Engineer: What is the target, and where does the binder sit on it?

Analyst: It is a bacterial gamma-butyrobetaine hydroxylase-like N-terminal domain-containing protein. The site spans several strands and loops, which an 88-residue minibinder meets with its second helix, its fourth strand and nearby loops. Every structure and binding outcome here is computed rather than measured, with rankings based on how a model rates the interface.

Engineer: The target sequence is: MVLVKKKAKPEKIILSEDIYILWRDGHESHISYFDLRDACPCASCVDELSGEKTLDSNTIPKDIRPLKSEYVGNYALRVYWSDKHDTGIFHYKMLRDFEKST

The starting binder is: GPPFEIEMEPFENENGLYFNFRVRGLRAPREEIREAIEARLRAQGVQTQLVRSQLELILADAEEEGYNELEFEYDAKHAQIPKVRARQ

Computed backbone of the complex, before any changes:
């Protein structure tokens, strides 16, 4: 094998008007709060058997904001949302590959 | 003895059902370790489809970093791994 896949690891995460991530390889991400909340991968938001989204986007407040976040090991970011949803754990690979919807 | 060891302790609180895992012998093949973890969860009636990719990521990172032990907490109600710790 000639190349080993690089792991996407954050250097800095800032919660401002969006979620800003500076990755250790120098890439930068900006992810809107609404879009990330809408993409929550937990079993309350995604059907466990089919993998299909069950969260109704219309139930998400337009002014959704994180109250806090925390690292989960070296693998993910947990976000505690202003709608009291706190089971959203977002793998760094998902965050790195996240496409802006705007 | 077996090439790796898995300890699993269930606990339940107002937020749901959780499983604390301690895995030793992470130099064994990753796929065998992942399947053994999932088998323990399935024996408890817990589906593993959503957590499988999360398990793959935490085991791959532990192998790359050379850790031999992994502890994690699985939140069965939400199919998430909210706590992970690895060590030599």
């Amino acid at each position: 094998m000639v190349l080993v896949k690089k792991k996407a690891k954050p250097e800095k995460i800032i919660l401002s008007e969006d979620i800003y991530i500076l990755w250790r390889d120098g890439h930068e991400s900006h992810i809107s709060y609404f879009d990330l909340r809408d993409a929550c991968p937990c079993a309350s938001c995604v059907d466990e058997l089919s993998g299909e989204k069950t969260l109704d986007s219309n139930t998400i407040p337009k002014d959704i904001r994180p109250l806090k976040s925390e690292y989960v090991g070296n693998y993910a970011l947990r976000v505690y949302w202003s709608d009291k949803h706190d089971t959203g754990i977002f793998h760094y690979k998902m965050l790195r590959d996240f496409e802006k919807s705007t | 003895g077996p090439p790796f060891e898995i300890e699993m302790e269930p606990f339940e609180n107002e937020n749901g059902l959780y499983f604390n895992f301690r895995v030793r012998g992470l130099r064994a093949p990753r796929e065998e370790i992942r399947e053994a973890i999932e088998a323990r969860l399935r024996a408890q009636g817990v589906q593993t489809q959503l957590v499988r990719s999360q398990l793959e990521l935490i085991l791959a990172d532990a192998e790359e970093e050379g850790y031999n032990e992994l502890e994690f907490e699985y939140d069965a109600k939400h199919a998430q791994i909210p706590k992970v710790r690895a060590r030599q």

How do they fit together?

Analyst: Along the binder's helix, Leu50 rests against target Ala43 and Glu48, the middle covers target His91 and Tyr75, and the acidic far end pairs with target Lys7 and Lys9. In a binder loop, His78 and Gln80 hydrogen-bond to the target backbone at Ala43 and Ile89, respectively.

Engineer: All swaps are in the binder. What does Gln47 to Pro do?

Analyst: This variant scores above the start and becomes the current lead. Both side chains lie against target Glu48 and Leu49, so the contacts don't explain the gain. Proline restricts the backbone and may steady this loop just ahead of the helix.

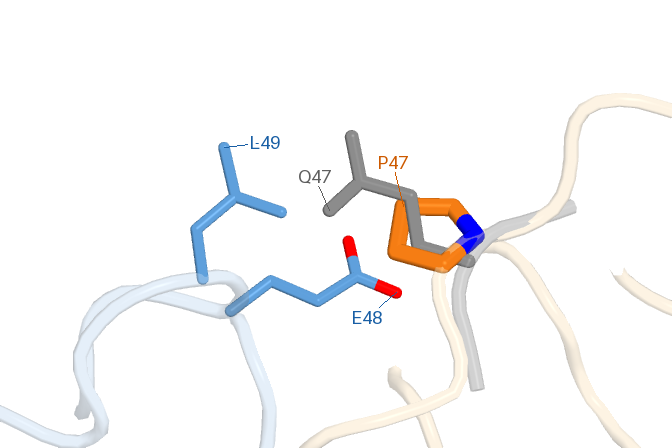
Gln47 to Pro beside target Glu48 and Leu49, with the old side chain gray, the new one orange and target residues blue. The close-ups each come from a single predicted structure, whose polar contacts are dashed; only those that persist from model to model count as bonds in the text.

Engineer: And Gln80 to Trp?

Analyst: It is predicted to be very harmful. The loop glutamine touches target Cys42 and Ile89 and hydrogen-bonds to the latter's backbone. With tryptophan, the binder cannot be placed reliably, perhaps because the rigid double ring won't fit where a slender side chain does.

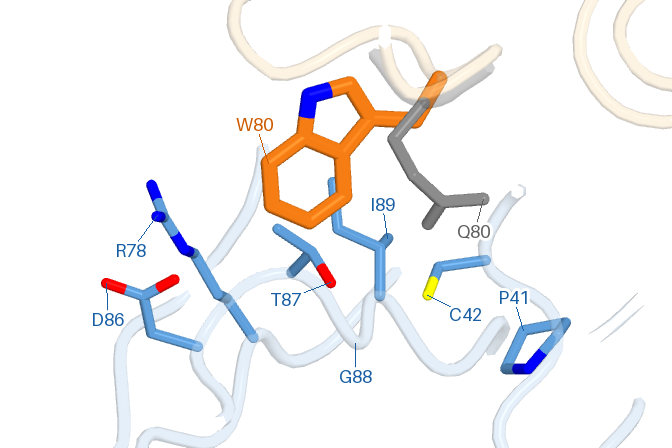
Gln80 to Trp, with target residues including Cys42, Thr87 and Ile89.

Engineer: How does Ala79 to Thr fare?

Analyst: It scores far below the current lead. This loop alanine only grazes target Ala43 and Glu48, yet threonine leaves the binding arrangement uncertain. A branched side chain may crowd the loop between the binder's His78 and Gln80.

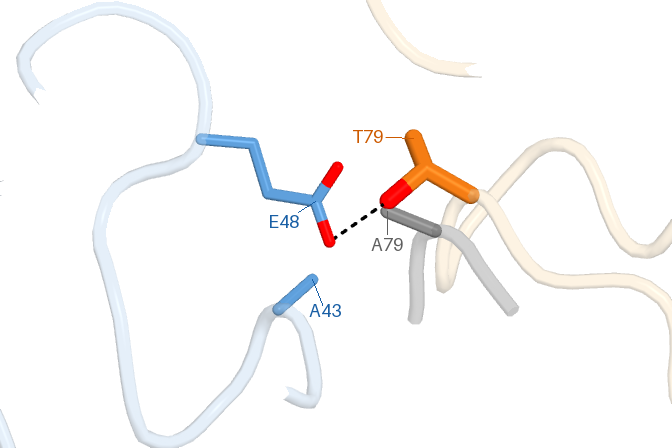
Ala79 to Thr near target Ala43 and Glu48.

Engineer: What about Gln49 to Leu?

Analyst: The modelled interaction gets stronger, and the swap joins Pro47 in the current lead. The glutamine touches the target's own Leu49, whereas the new leucine leans on target Ser50. Leucine favors helices and offers a nonpolar surface to the target loop, and either property could contribute.

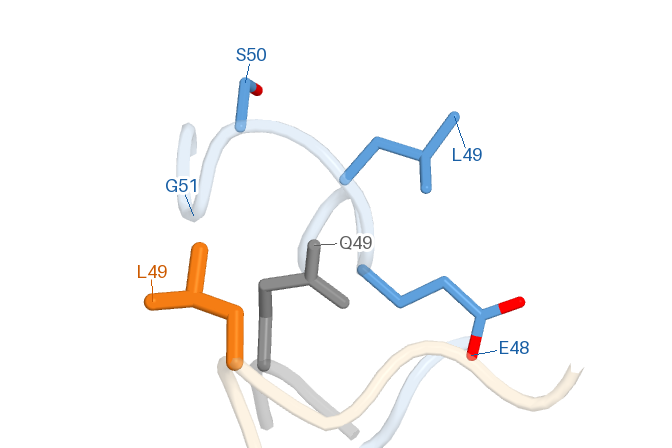
Binder Gln49 to Leu alongside target Glu48, Leu49, Ser50 and Gly51.

Engineer: Next door, what happens with Leu50 to Gly?

Analyst: That variant is far inferior by the score. In the current lead, Leu50 nestles against target Ala43, Val46 and Glu48, while glycine yields no dependable complex. Removing the side chain probably costs hydrophobic packing and may also loosen the helix.

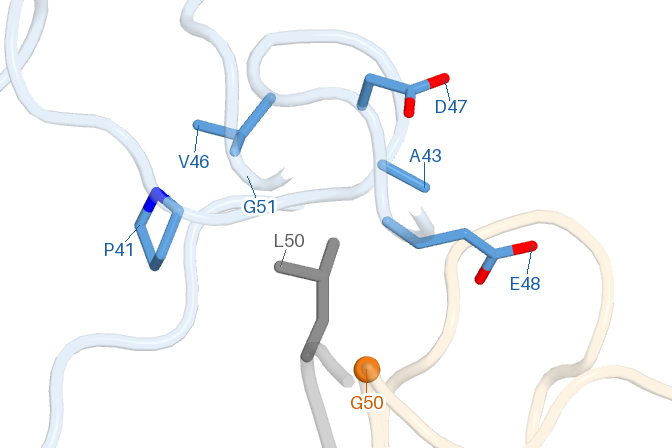
Leu50 to Gly by the target loop containing Ala43, Val46 and Glu48.

Engineer: What does Ala79 to Gly give?

Analyst: It is predicted to be harmless, though without a gain the alanine stays. Glycine still brushes target Ala43 and loses the faint contact with target Glu48, suggesting that the methyl group adds little.

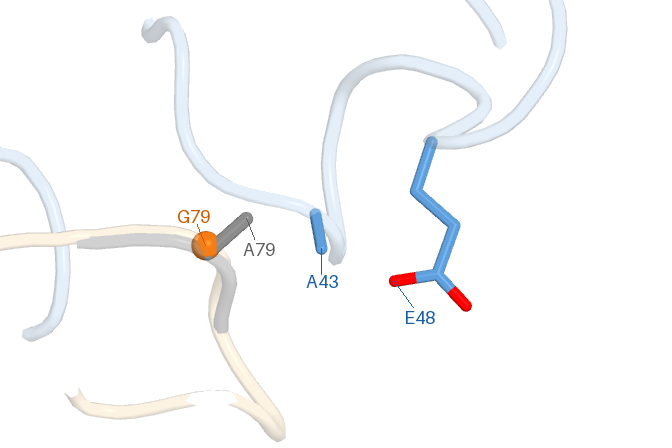
Ala79 to Gly, shown with target Ala43 and Glu48.

Engineer: And Leu50 to Pro?

Analyst: The modelled interaction gets much weaker. Where leucine fits against target Ala43, Val46 and Glu48, proline gives no trustworthy placement. It has less reach and lacks the backbone hydrogen used in helical bonding, so both packing and helix shape may suffer.

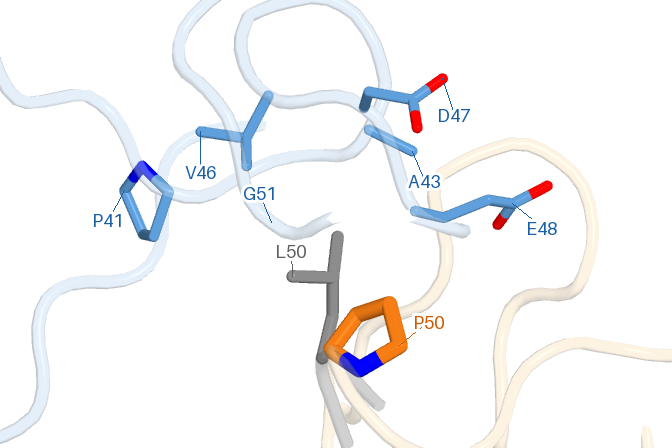
Leu50 to Pro, overlaid on the earlier design's pose, near target Ala43, Val46 and Glu48.

Engineer: Further along the helix, how about Leu57 to Ala?

Analyst: It is superior by the score and is carried forward with Pro47 and Leu49. Alanine keeps the leucine's contact with target His91. Meanwhile, binder Ser53 gains packing and a hydrogen bond with that histidine, and binder Gln54 gains a hydrogen bond to target Tyr75. The smaller side chain plausibly lets the helix settle against both rings.

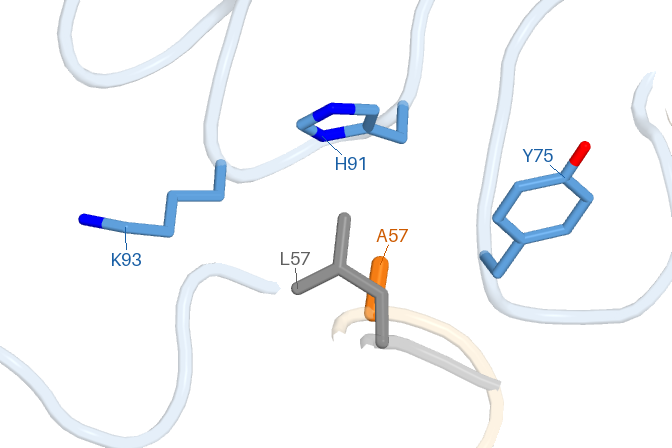
Leu57 to Ala with target Tyr75, His91 and Lys93.

Engineer: What comes of Gln54 to Gly?

Analyst: It scores about level with the current lead, which stands. Glutamine lies against target Tyr75 and hydrogen-bonds to it, while glycine only skims target Tyr75 and His91. That bond appears dispensable, as can happen when water is an equally good partner.

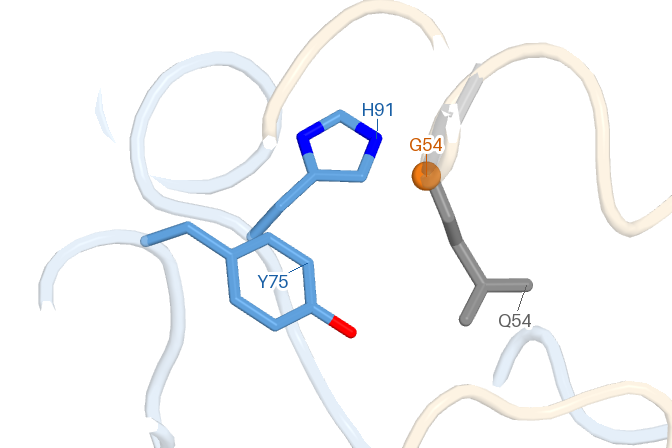
Gln54 to Gly beside target Tyr75 and His91.

Engineer: In the fourth strand, what about Lys83 to Met?

Analyst: The modelled interaction hardly changes, and the swap is not kept. Either side chain makes only glancing contact with target Val72, so removing the charge seems to matter little here.

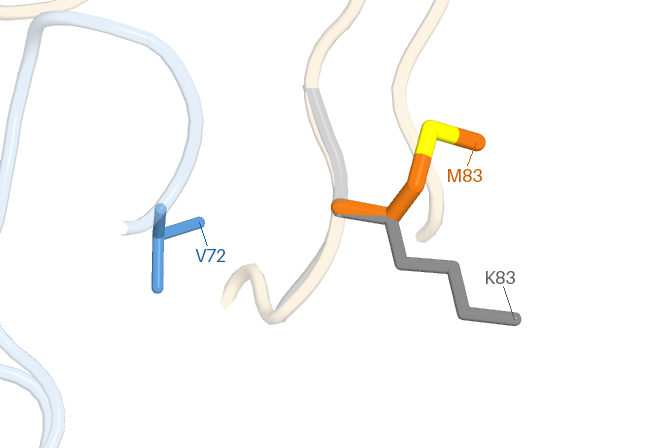
Lys83 to Met near target Val72.

Engineer: How does Leu50 to Arg compare?

Analyst: It scores far below the current lead. Leucine's fit against target Ala43, Val46 and Glu48 gives way to an uncertain complex. Although that glutamate could in principle pair with arginine, a long, charged side chain probably suits the alanine and valine poorly. Together with glycine and proline, this points to a need for leucine's nonpolar bulk and shape.

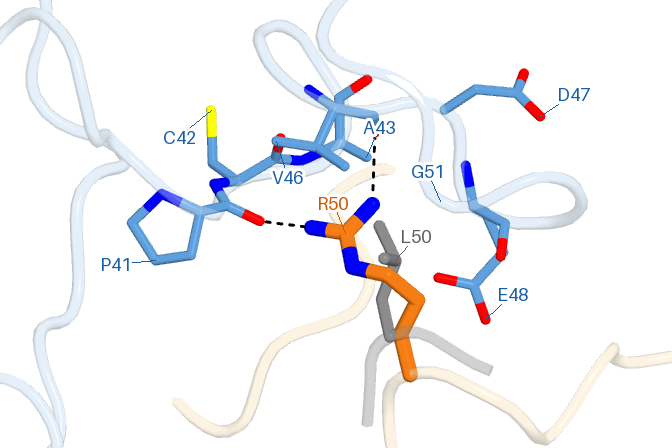
Leu50 to Arg among target residues including Ala43, Val46, Asp47 and Glu48.

Engineer: And Ala57 to Met?

Analyst: This is predicted to be harmful, so alanine remains. Methionine keeps the contact with target His91 and also reaches target Lys93. However, binder Ser53 loses its bond and packing with the histidine, and binder Gln54 no longer rests on target Tyr75. Like leucine, methionine may prop the helix away from the surface.

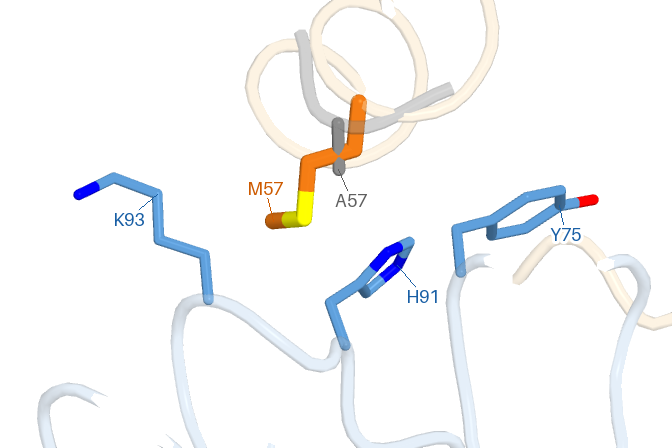
Ala57 to Met next to target Tyr75, His91 and Lys93.

Engineer: What does Ser53 to Glu do?

Analyst: The variant is neither superior nor inferior by the score, and serine stays. Glutamate retains the hydrogen bond to target His91 but not the packing. This helix position seems to accept polar partners of different lengths.

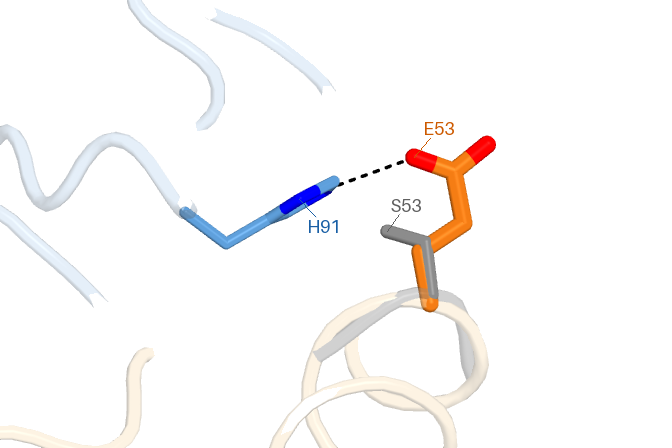
Ser53 to Glu with target His91.

Engineer: How about Ala76 to Leu?

Analyst: It is predicted to be harmless but is not adopted. Both residues sit in a loop, scarcely within reach of target Glu48. Elsewhere, binder Glu64 gains a salt bridge to target Lys9 and binder Gln80 meets target Pro41, without an evident benefit.

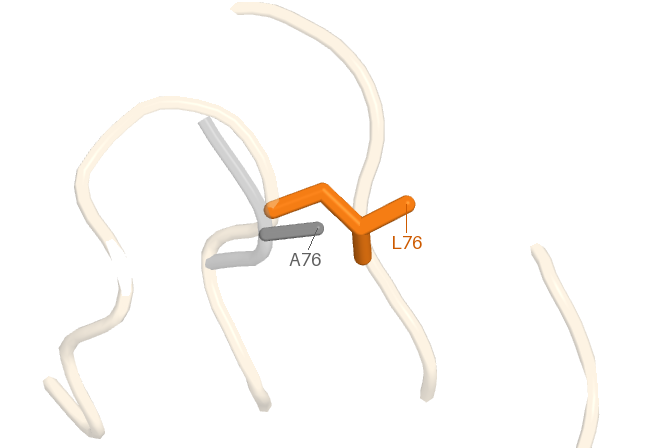
Ala76 to Leu, with no target residue close enough to be drawn.

Engineer: And Ala79 to Leu?

Analyst: Here the modelled interaction gets far weaker. Leucine presses on target Ala43 and Glu48, which alanine merely brushes, but binder His78 loses its backbone hydrogen bond to that Ala43. Binder Gln80 also parts from target Cys42, and binder Pro47 from target Leu49. With glycine tolerated and threonine harmful, the likely explanation is that anything larger than alanine displaces the loop.

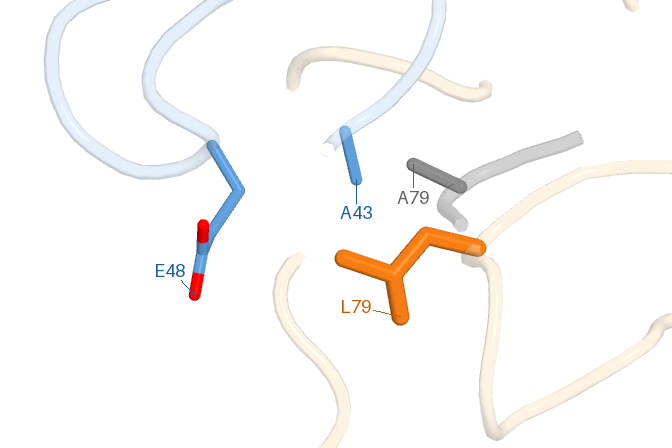
Ala79 to Leu beside target Ala43 and Glu48.

Engineer: What happens with Gln54 to Ile?

Analyst: It scores about the same as the current lead and is set aside. Isoleucine still lies against target Tyr75 but cannot hydrogen-bond to it. Binder Ser53 loses its packing against target His91, and binder Gln80 its bond to the backbone of target Ile89. Losing that bond alone therefore seems unlikely to explain the tryptophan result.

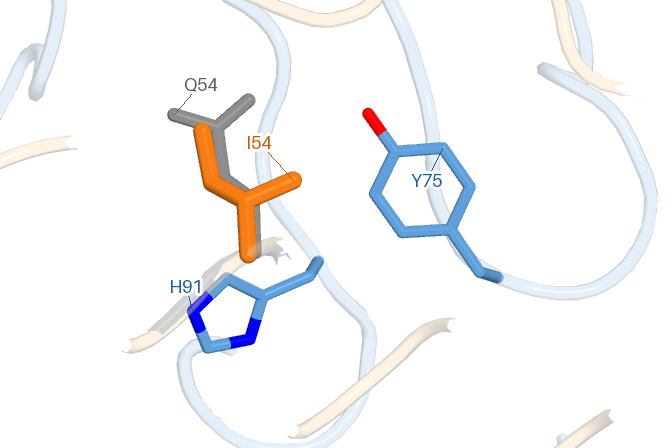
Gln54 to Ile near target Tyr75 and His91.

Engineer: Which design ranks highest overall?

Analyst: The one combining Gln47 to Pro, Gln49 to Leu and Leu57 to Ala. It scores far above the start, and its interface is predicted with confidence.

Its sequence is: GPPFEIEMEPFENENGLYFNFRVRGLRAPREEIREAIEARLRAQGVPTLLVRSQLEAILADAEEEGYNELEFEYDAKHAQIPKVRARQ

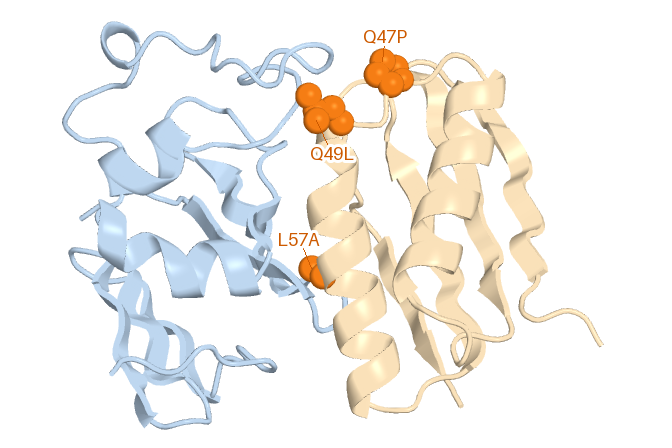
The whole final complex, with the target pale blue, the binder pale orange and side chains that differ from the start as orange spheres.

Engineer: So what does this target want from a binder?

Analyst: Against the target loop from Ala43 to Ser50, the predictions favor nonpolar binder residues: Leu50 above all, supported by Pro47 and Leu49. Facing target His91, they favor a small side chain at binder position 57, with a hydrogen-bonding serine or glutamate at 53. Alanine or glycine at 79 appears to let binder His78 and Gln80 lie against target Ala43, Cys42 and Ile89.

The top design also covers target Tyr75 with binder Ile58 and Val84, and pairs binder Asp61 and Glu64 with target Lys9 and Lys7, though no variant tests those positions. Binder positions 54, 76 and 83 tolerate the swaps tried. The predictions argue against glycine, proline or arginine at 50, long side chains at 57, threonine or leucine at 79, and tryptophan at 80.